# Side-chain swaps in a minibinder against a Chloroflexota protein

The target is a Chloroflexota protein containing a mycothiol-dependent maleylpyruvate isomerase metal-binding domain. Its site is a largely hydrophobic surface of helices and adjoining loops, bordered by charged residues.

Target sequence: MDRSFVDRNRLSTERIRRLAARLSDGEMQTPVGEHWTVAIVFAHLAFWDRRVMYVLDMTEQDGKLFIPEIDIFVNDLSLPLWAAIPPRAAARIAIETAETLDRRLEAFPPALLEEIHAYNKRWVDRSLHRGEHLDEADAALAR

Starting minibinder, 65 residues in three helices with connecting loops: SVDRSRPLSRDRIEIYRLFRKQVFAAAGVGPEIRRRLAERLSPNPDLVRVFEEALREVEAELAAQ

This is the structural model for those sequences.
Amino acid sequence: MDRSFVDRNRLSTERIRRLAARLSDGEMQTPVGEHWTVAIVFAHLAFWDRRVMYVLDMTEQDGKLFIPEIDIFVNDLSLPLWAAIPPRAAARIAIETAETLDRRLEAFPPALLEEIHAYNKRWVDRSLHRGEHLDEADAALAR
Amino acid sequence: SVDRSRPLSRDRIEIYRLFRKQVFAAAGVGPEIRRRLAERLSPNPDLVRVFEEALREVEAELAAQ
Repeated sequence: MDRSFVDRNRLSTERIRRLAARLSDGEMQTPVGEHWTVAIVFAHLAFWDRRVMYVLDMTEQDGKLFIPEIDIFVNDLSLPLWAAIPPRAAARIAIETAETLDRRLEAFPPALLEEIHAYNKRWVDRSLHRGEHLDEADAALAR
Repeated sequence: SVDRSRPLSRDRIEIYRLFRKQVFAAAGVGPEIRRRLAERLSPNPDLVRVFEEALREVEAELAAQ
């Protein structure tokens, strides 16, 4: 598989860093959609990057693609947890998790990475998920 | 309406366990973060248990230093 995801992931992580660096504490509380804030967006990004790290851990352990059992209601169940995290801590977690995941994907065994990518490219190209939510946050902040 | 008391899958419990360690590392283990998390997680017994286990693990790690 081509490796153009490496730069896209790194750029999307830089977007998280730049957003966190420029926001006031007040702007962290900006509503995003009906139920979220910018702070919650950071926690959400961190949580799903953590899920991909779990996929990498178990895939490496099993020597073949591991697909965790996750149901559709995870976001609804997780929202109270994400909302409870102090905004600056949420931003730090989002940055740290993204940086770690980017490095792990870059160094992951190529044959196993290909299996993961063939199953779901969004588990390898993290810019797709991060970009969607960062675009929503940028739009909310521009109002 | 979503049944927030429904038992969590093993994979979801494990993802929450790993995520909670990151939360405590970034936010600390002081009374305020404990209160905020406990108040928000009470509807789901599996989440409460995962939170309490995470707190004990972090406290044990701190005590060993």

Structures and outcomes here are all computed, with a score of the predicted interface standing in for an experiment. Each trial makes one or more swaps in the parent, the best binder so far, and is compared with it.

## 1. R40→A

R40→A, in the binder's second helix, is far superior by the score. The arginine lies against target P80 and A84, while alanine touches only P80. Elsewhere, binder V2, R4 and R12 gain contacts with target D76, L77 and D71, respectively. Removing a long, charged side chain may let the binder settle more comfortably against this nonpolar patch. This variant becomes the parent.

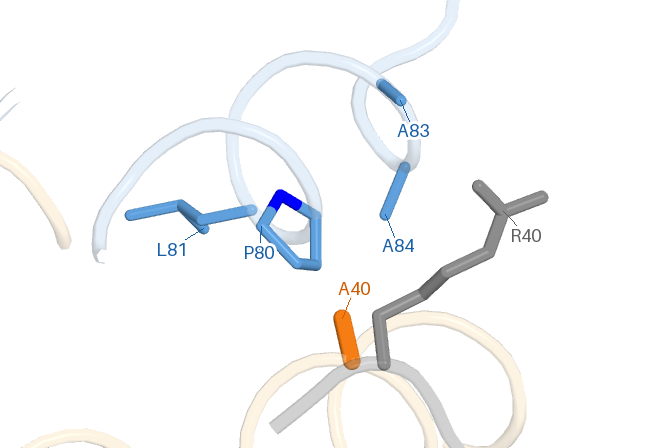
R40→A, with the old side chain in gray, the new one in orange, and target P80, L81, A83 and A84 in blue. Only one of the repeated predictions is pictured each time, with dashes for its possible hydrogen bonds; the discussion ignores those that don't recur across predictions.

## 2. R12→E

Reversing a charge in the first helix with R12→E gives a superior score. Arginine forms a salt bridge with target D71 and touches V74. Glutamate keeps the V74 contact, reaches target I70 and hydrogen-bonds to the D71 backbone. Fit along this loop may matter more than pairing opposite charges. The swap is carried forward.

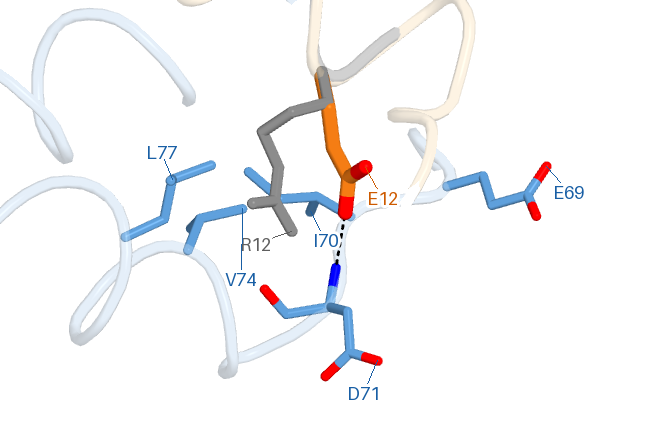
R12→E beside target E69, I70, D71, V74 and L77.

## 3. L37→I

L37→I, in the second helix, leaves the score about level. Leucine only grazes target L81 and A84, whereas isoleucine rests against L81. The closer contact brings no clear advantage, so the parent keeps leucine.

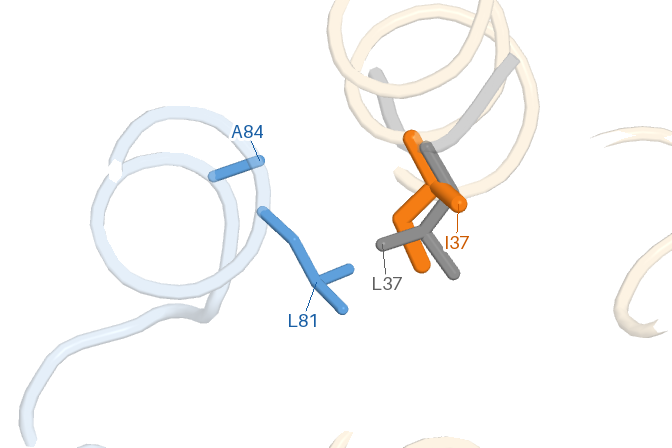
L37→I near target L81 and A84.

## 4. Q22→D

With Q22→D in the first helix, the score is essentially unchanged. Glutamine's hydrogen bonds to target R50 and T97 give way to a salt bridge with R50, and contact with target I93 persists. One polar arrangement appears to compensate for the other. The parent stays.

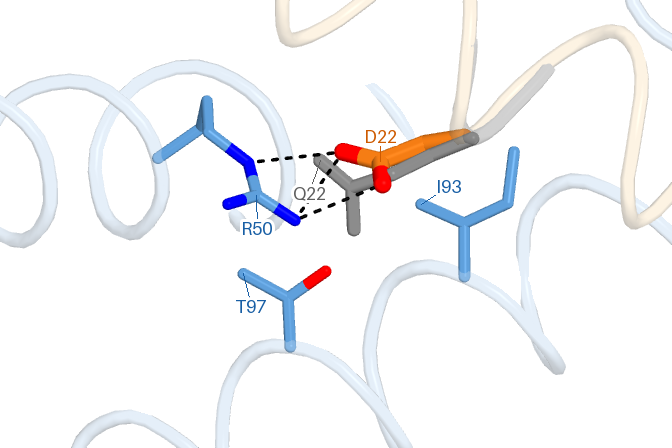
Q22→D among target R50, I93 and T97.

## 5. R20→L, Q22→D and L37→I

Together, R20→L, Q22→D and L37→I are superior by the score. In the first helix, binder L20 meets target L81 as the arginine does, but without bringing a charge to that hydrophobic surface. Binder D22 again pairs with target R50, and I37 contacts target L81 and A84.

The latter two swaps are neutral separately, which suggests either R20→L or a joint effect, but R20→L is never tested alone. All three enter the parent.

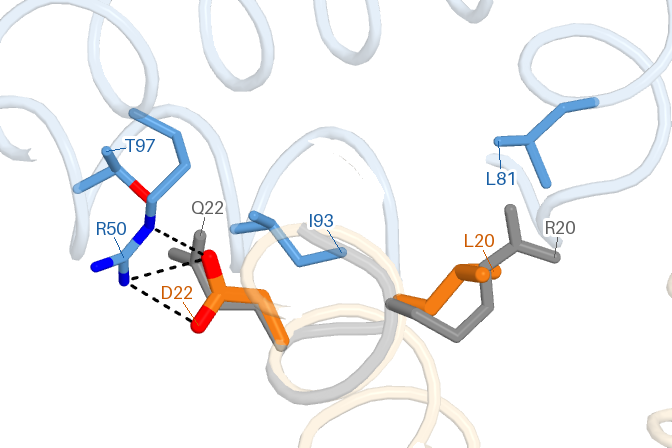
Q22→D and R20→L with target R50, L81, I93 and T97.

## 6. D11→N

D11→N, early in the first helix, scores on a par with the parent. Asparagine preserves the hydrogen bond to target Y54 and the contacts with F66 and P68, but loses the bond to the target's E69 backbone. Neither that bond nor the negative charge seems essential. The parent retains D11.

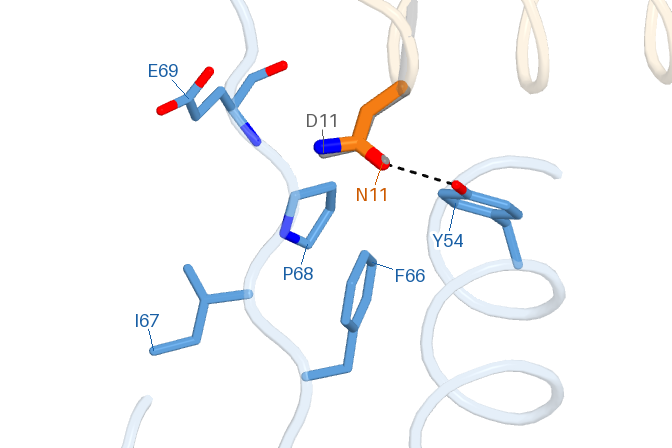
D11→N beside target Y54, F66, P68 and E69.

## 7. I33→V

Shortening a second-helix side chain with I33→V makes no appreciable difference to the score. Both residues sit against target P86, so valine's smaller hydrophobic surface appears sufficient. The swap is not carried forward.

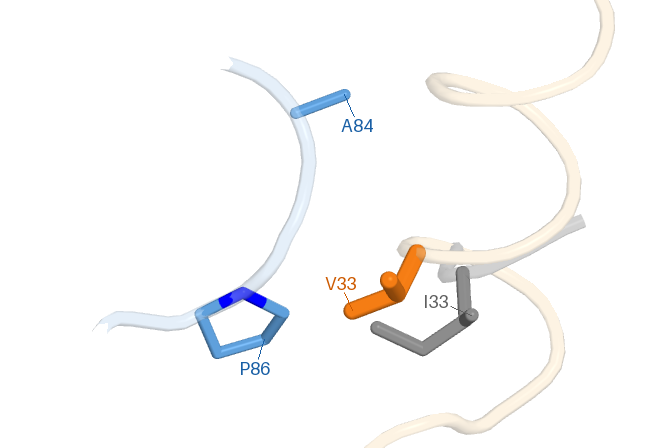
I33→V near target A84 and P86.

## 8. I15→T

I15→T, in the first helix, roughly ties with the parent. Isoleucine touches target F47, R51, Y54 and I70, while the smaller, more polar threonine reaches only F47 and R51. New contacts from binder R4, R6 and L8 to target F73 or L77 may offset the loss. The parent keeps I15.

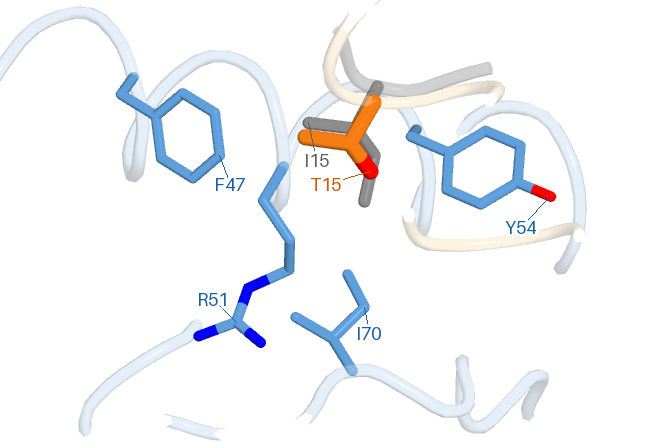
I15→T among target F47, R51, Y54 and I70.

## 9. E12→R, L18→D and F19→I

The first-helix swaps E12→R, L18→D and F19→I produce a design that is far inferior by the score. Binder F19 nestles among target A46, F47, L81, W82 and I85, whereas I19 meets only F47 and R51. Binder position 18 loses target R50 and merely brushes Y54. Position 12 trades target I70 and the D71 backbone for E69, and the binder's N-terminal loop loses contacts too.

These changes suggest a shifted pose. Losing the aromatic ring is a plausible cause, but the three swaps cannot be separated. None is kept.

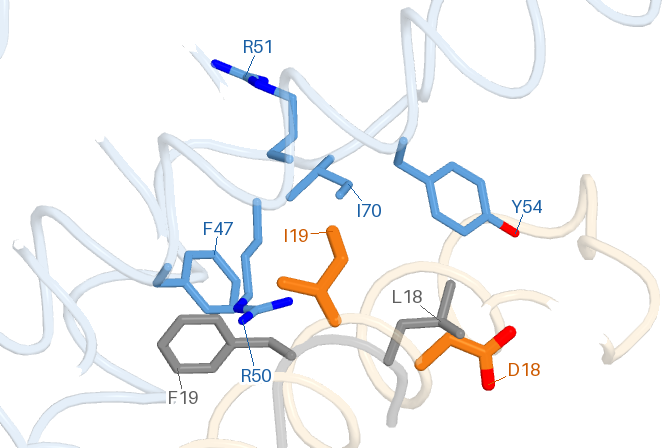
F19→I and L18→D, with the old binder overlaid on the new pose, near target F47, R50, R51, Y54 and I70.

## 10. A27→E

After A27→E, late in the first helix, the score holds steady. Alanine's contact with target P86 disappears, and the binder's backbone at this position hydrogen-bonds to target R92. That bond does not use the new carboxylate, which may explain why the charge adds nothing evident. Alanine remains.

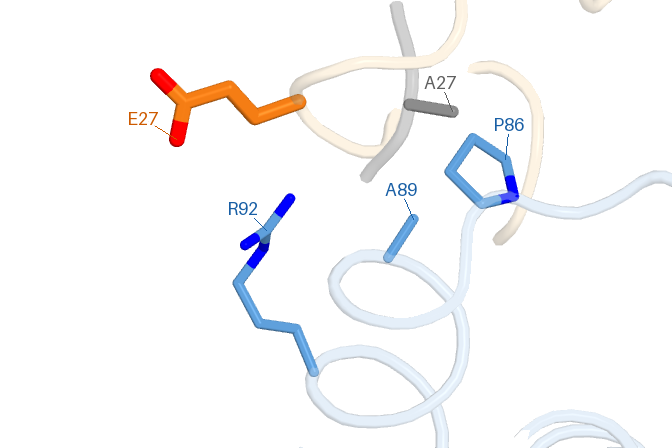
A27→E near target P86, A89 and R92.

## 11. E12→F

E12→F is inferior to the parent by the score. The ring lies against target V74 and L77, giving up glutamate's contact with target I70 and its hydrogen bond to the D71 backbone. Binder R4 also loses its bond to the target's D76 backbone. A bulky hydrophobic group seems to suit this loop edge poorly, even when it finds nonpolar partners. E12 stays.

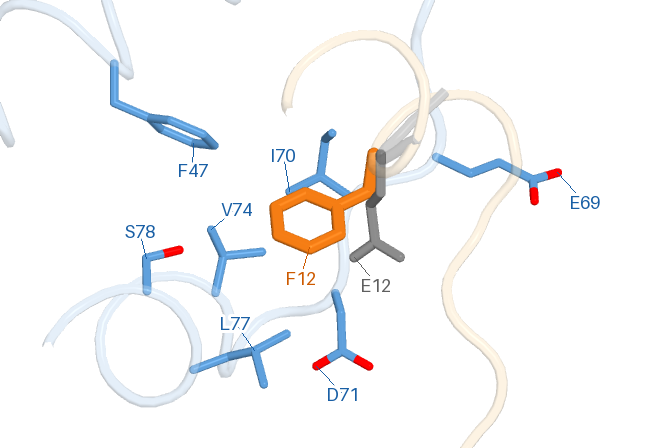
E12→F with target I70, D71, V74, L77 and their neighbors.

## 12. E14→M, I37→V and L41→M

Combining E14→M in the first helix with I37→V and L41→M in the second yields a comparable score. The methionines keep their predecessors' partners, target Y54 for position 14 and target L81 for position 41. Valine holds on to target L81 but loses A84. These positions appear tolerant, although opposing effects could cancel. The parent is unchanged.

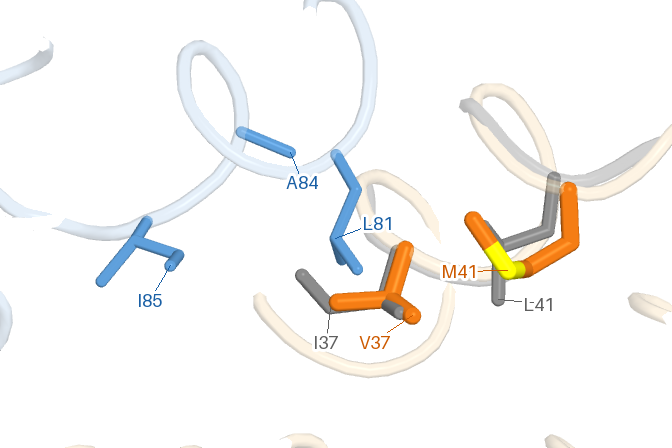
I37→V and L41→M beside target L81, A84 and I85.

## 13. E12→Q

E12→Q comes out about even by the score. Glutamine maintains contact with target I70 but lacks the hydrogen bond to the D71 backbone, so neither that bond nor the charge looks necessary. Taken with arginine and phenylalanine, this suggests a preference for a medium-sized polar residue that can lie against I70. The parent retains glutamate.

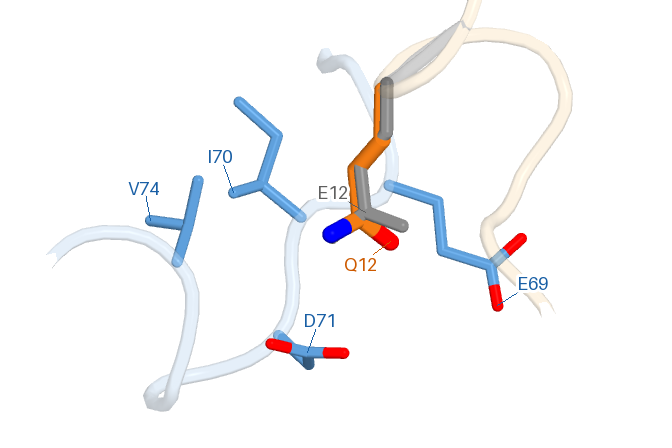
E12→Q beside target E69, I70, D71 and V74.

## 14. L8→D, D11→Y and D22→Y

L8→D, D11→Y and D22→Y together give an inferior score. In the binder's N-terminal loop, position 8 exchanges a glancing contact with target L77 for a place near the like-charged target D71. Binder Y11 still touches target Y54 and E69 but no longer hydrogen-bonds to either. Binder Y22 spreads over target R50, M53, I93 and T97 at the cost of the salt bridge.

Charge repulsion, lost polar bonds and added bulk could each contribute. The swaps are discarded.

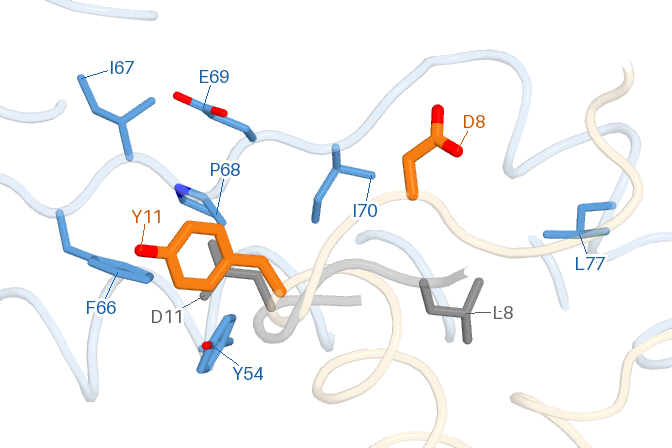
D11→Y and L8→D near target Y54, F66, P68, E69 and L77.

## 15. I37→L

I37→L restores the starting residue and is equivalent by the score. Isoleucine's contacts with target L81 and A84 become marginal with leucine. The advantage in trial 5 therefore does not seem to depend on I37, though the parent keeps it.

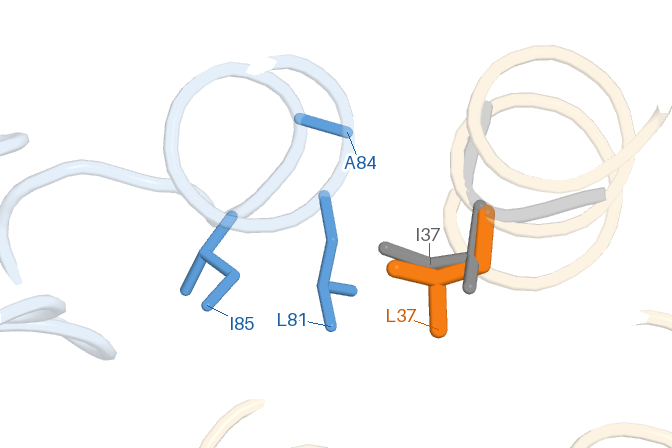
I37→L beside target L81, A84 and I85.

## 16. A27→G

Removing a methyl group with A27→G leaves the score much as it is. Like glutamate at this position, glycine loses target P86 and forms a hydrogen bond from its backbone to target R92. The side chain here appears to matter little, and the parent stands.

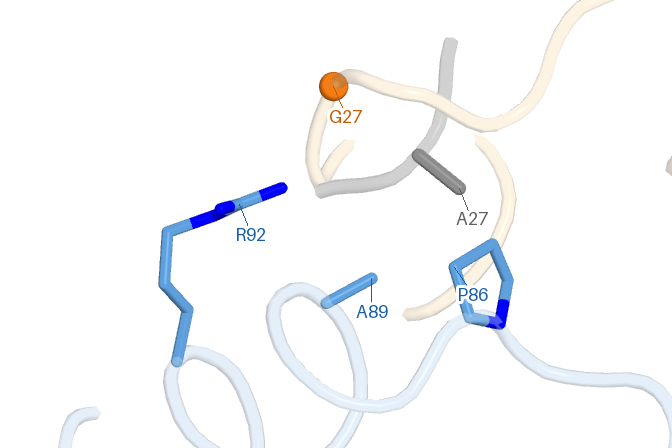
A27→G near target P86, A89 and R92.

## What this target wants from a binder

The best design overall is that of trial 5, which carries R12→E, R20→L, Q22→D, L37→I and R40→A. It is far superior to the start by the score, and its interface is predicted with confidence.

Final sequence: SVDRSRPLSRDEIEIYRLFLKDVFAAAGVGPEIRRRIAEALSPNPDLVRVFEEALREVEAELAAQ

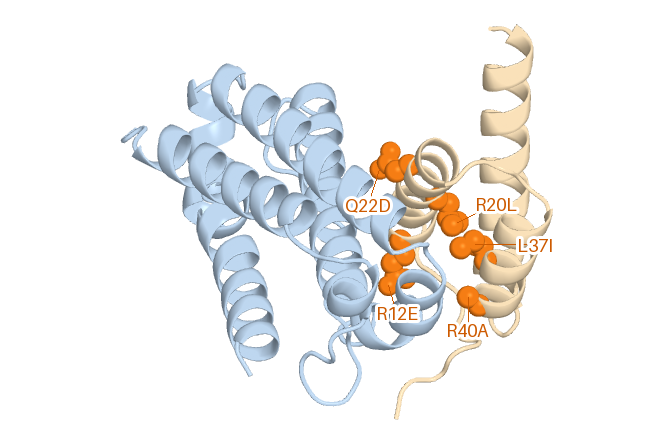
The final complex, with the target in pale blue, the binder in pale orange and the side chains that differ from the start as orange spheres.

The predictions favor a hydrophobic center carried by the binder's first helix. Aromatic Y16 and F19 cover target F47 and L81, flanked by binder I15, L20 and V23, while positions 37 and 41 add nonpolar contacts to target L81. The case for the two rings rests mainly on their modelled contacts, since neither is swapped alone.

The clearest predicted preferences lie at the edges: small alanine over arginine at binder position 40, facing target P80, and glutamate or glutamine at position 12, beside target I70. Polar residues serve at position 11 (aspartate or asparagine, toward target Y54) and position 22 (aspartate or glutamine, toward target R50). Binder positions 15, 27, 33 and 37 tolerate the alternatives tried.

The predictions disfavor arginine at binder position 40 and arginine or phenylalanine at 12. With less certainty, because the swaps come in groups, they also argue against removing the ring at 19, placing aspartate at 8 or 18, and putting tyrosine at 11 or 22.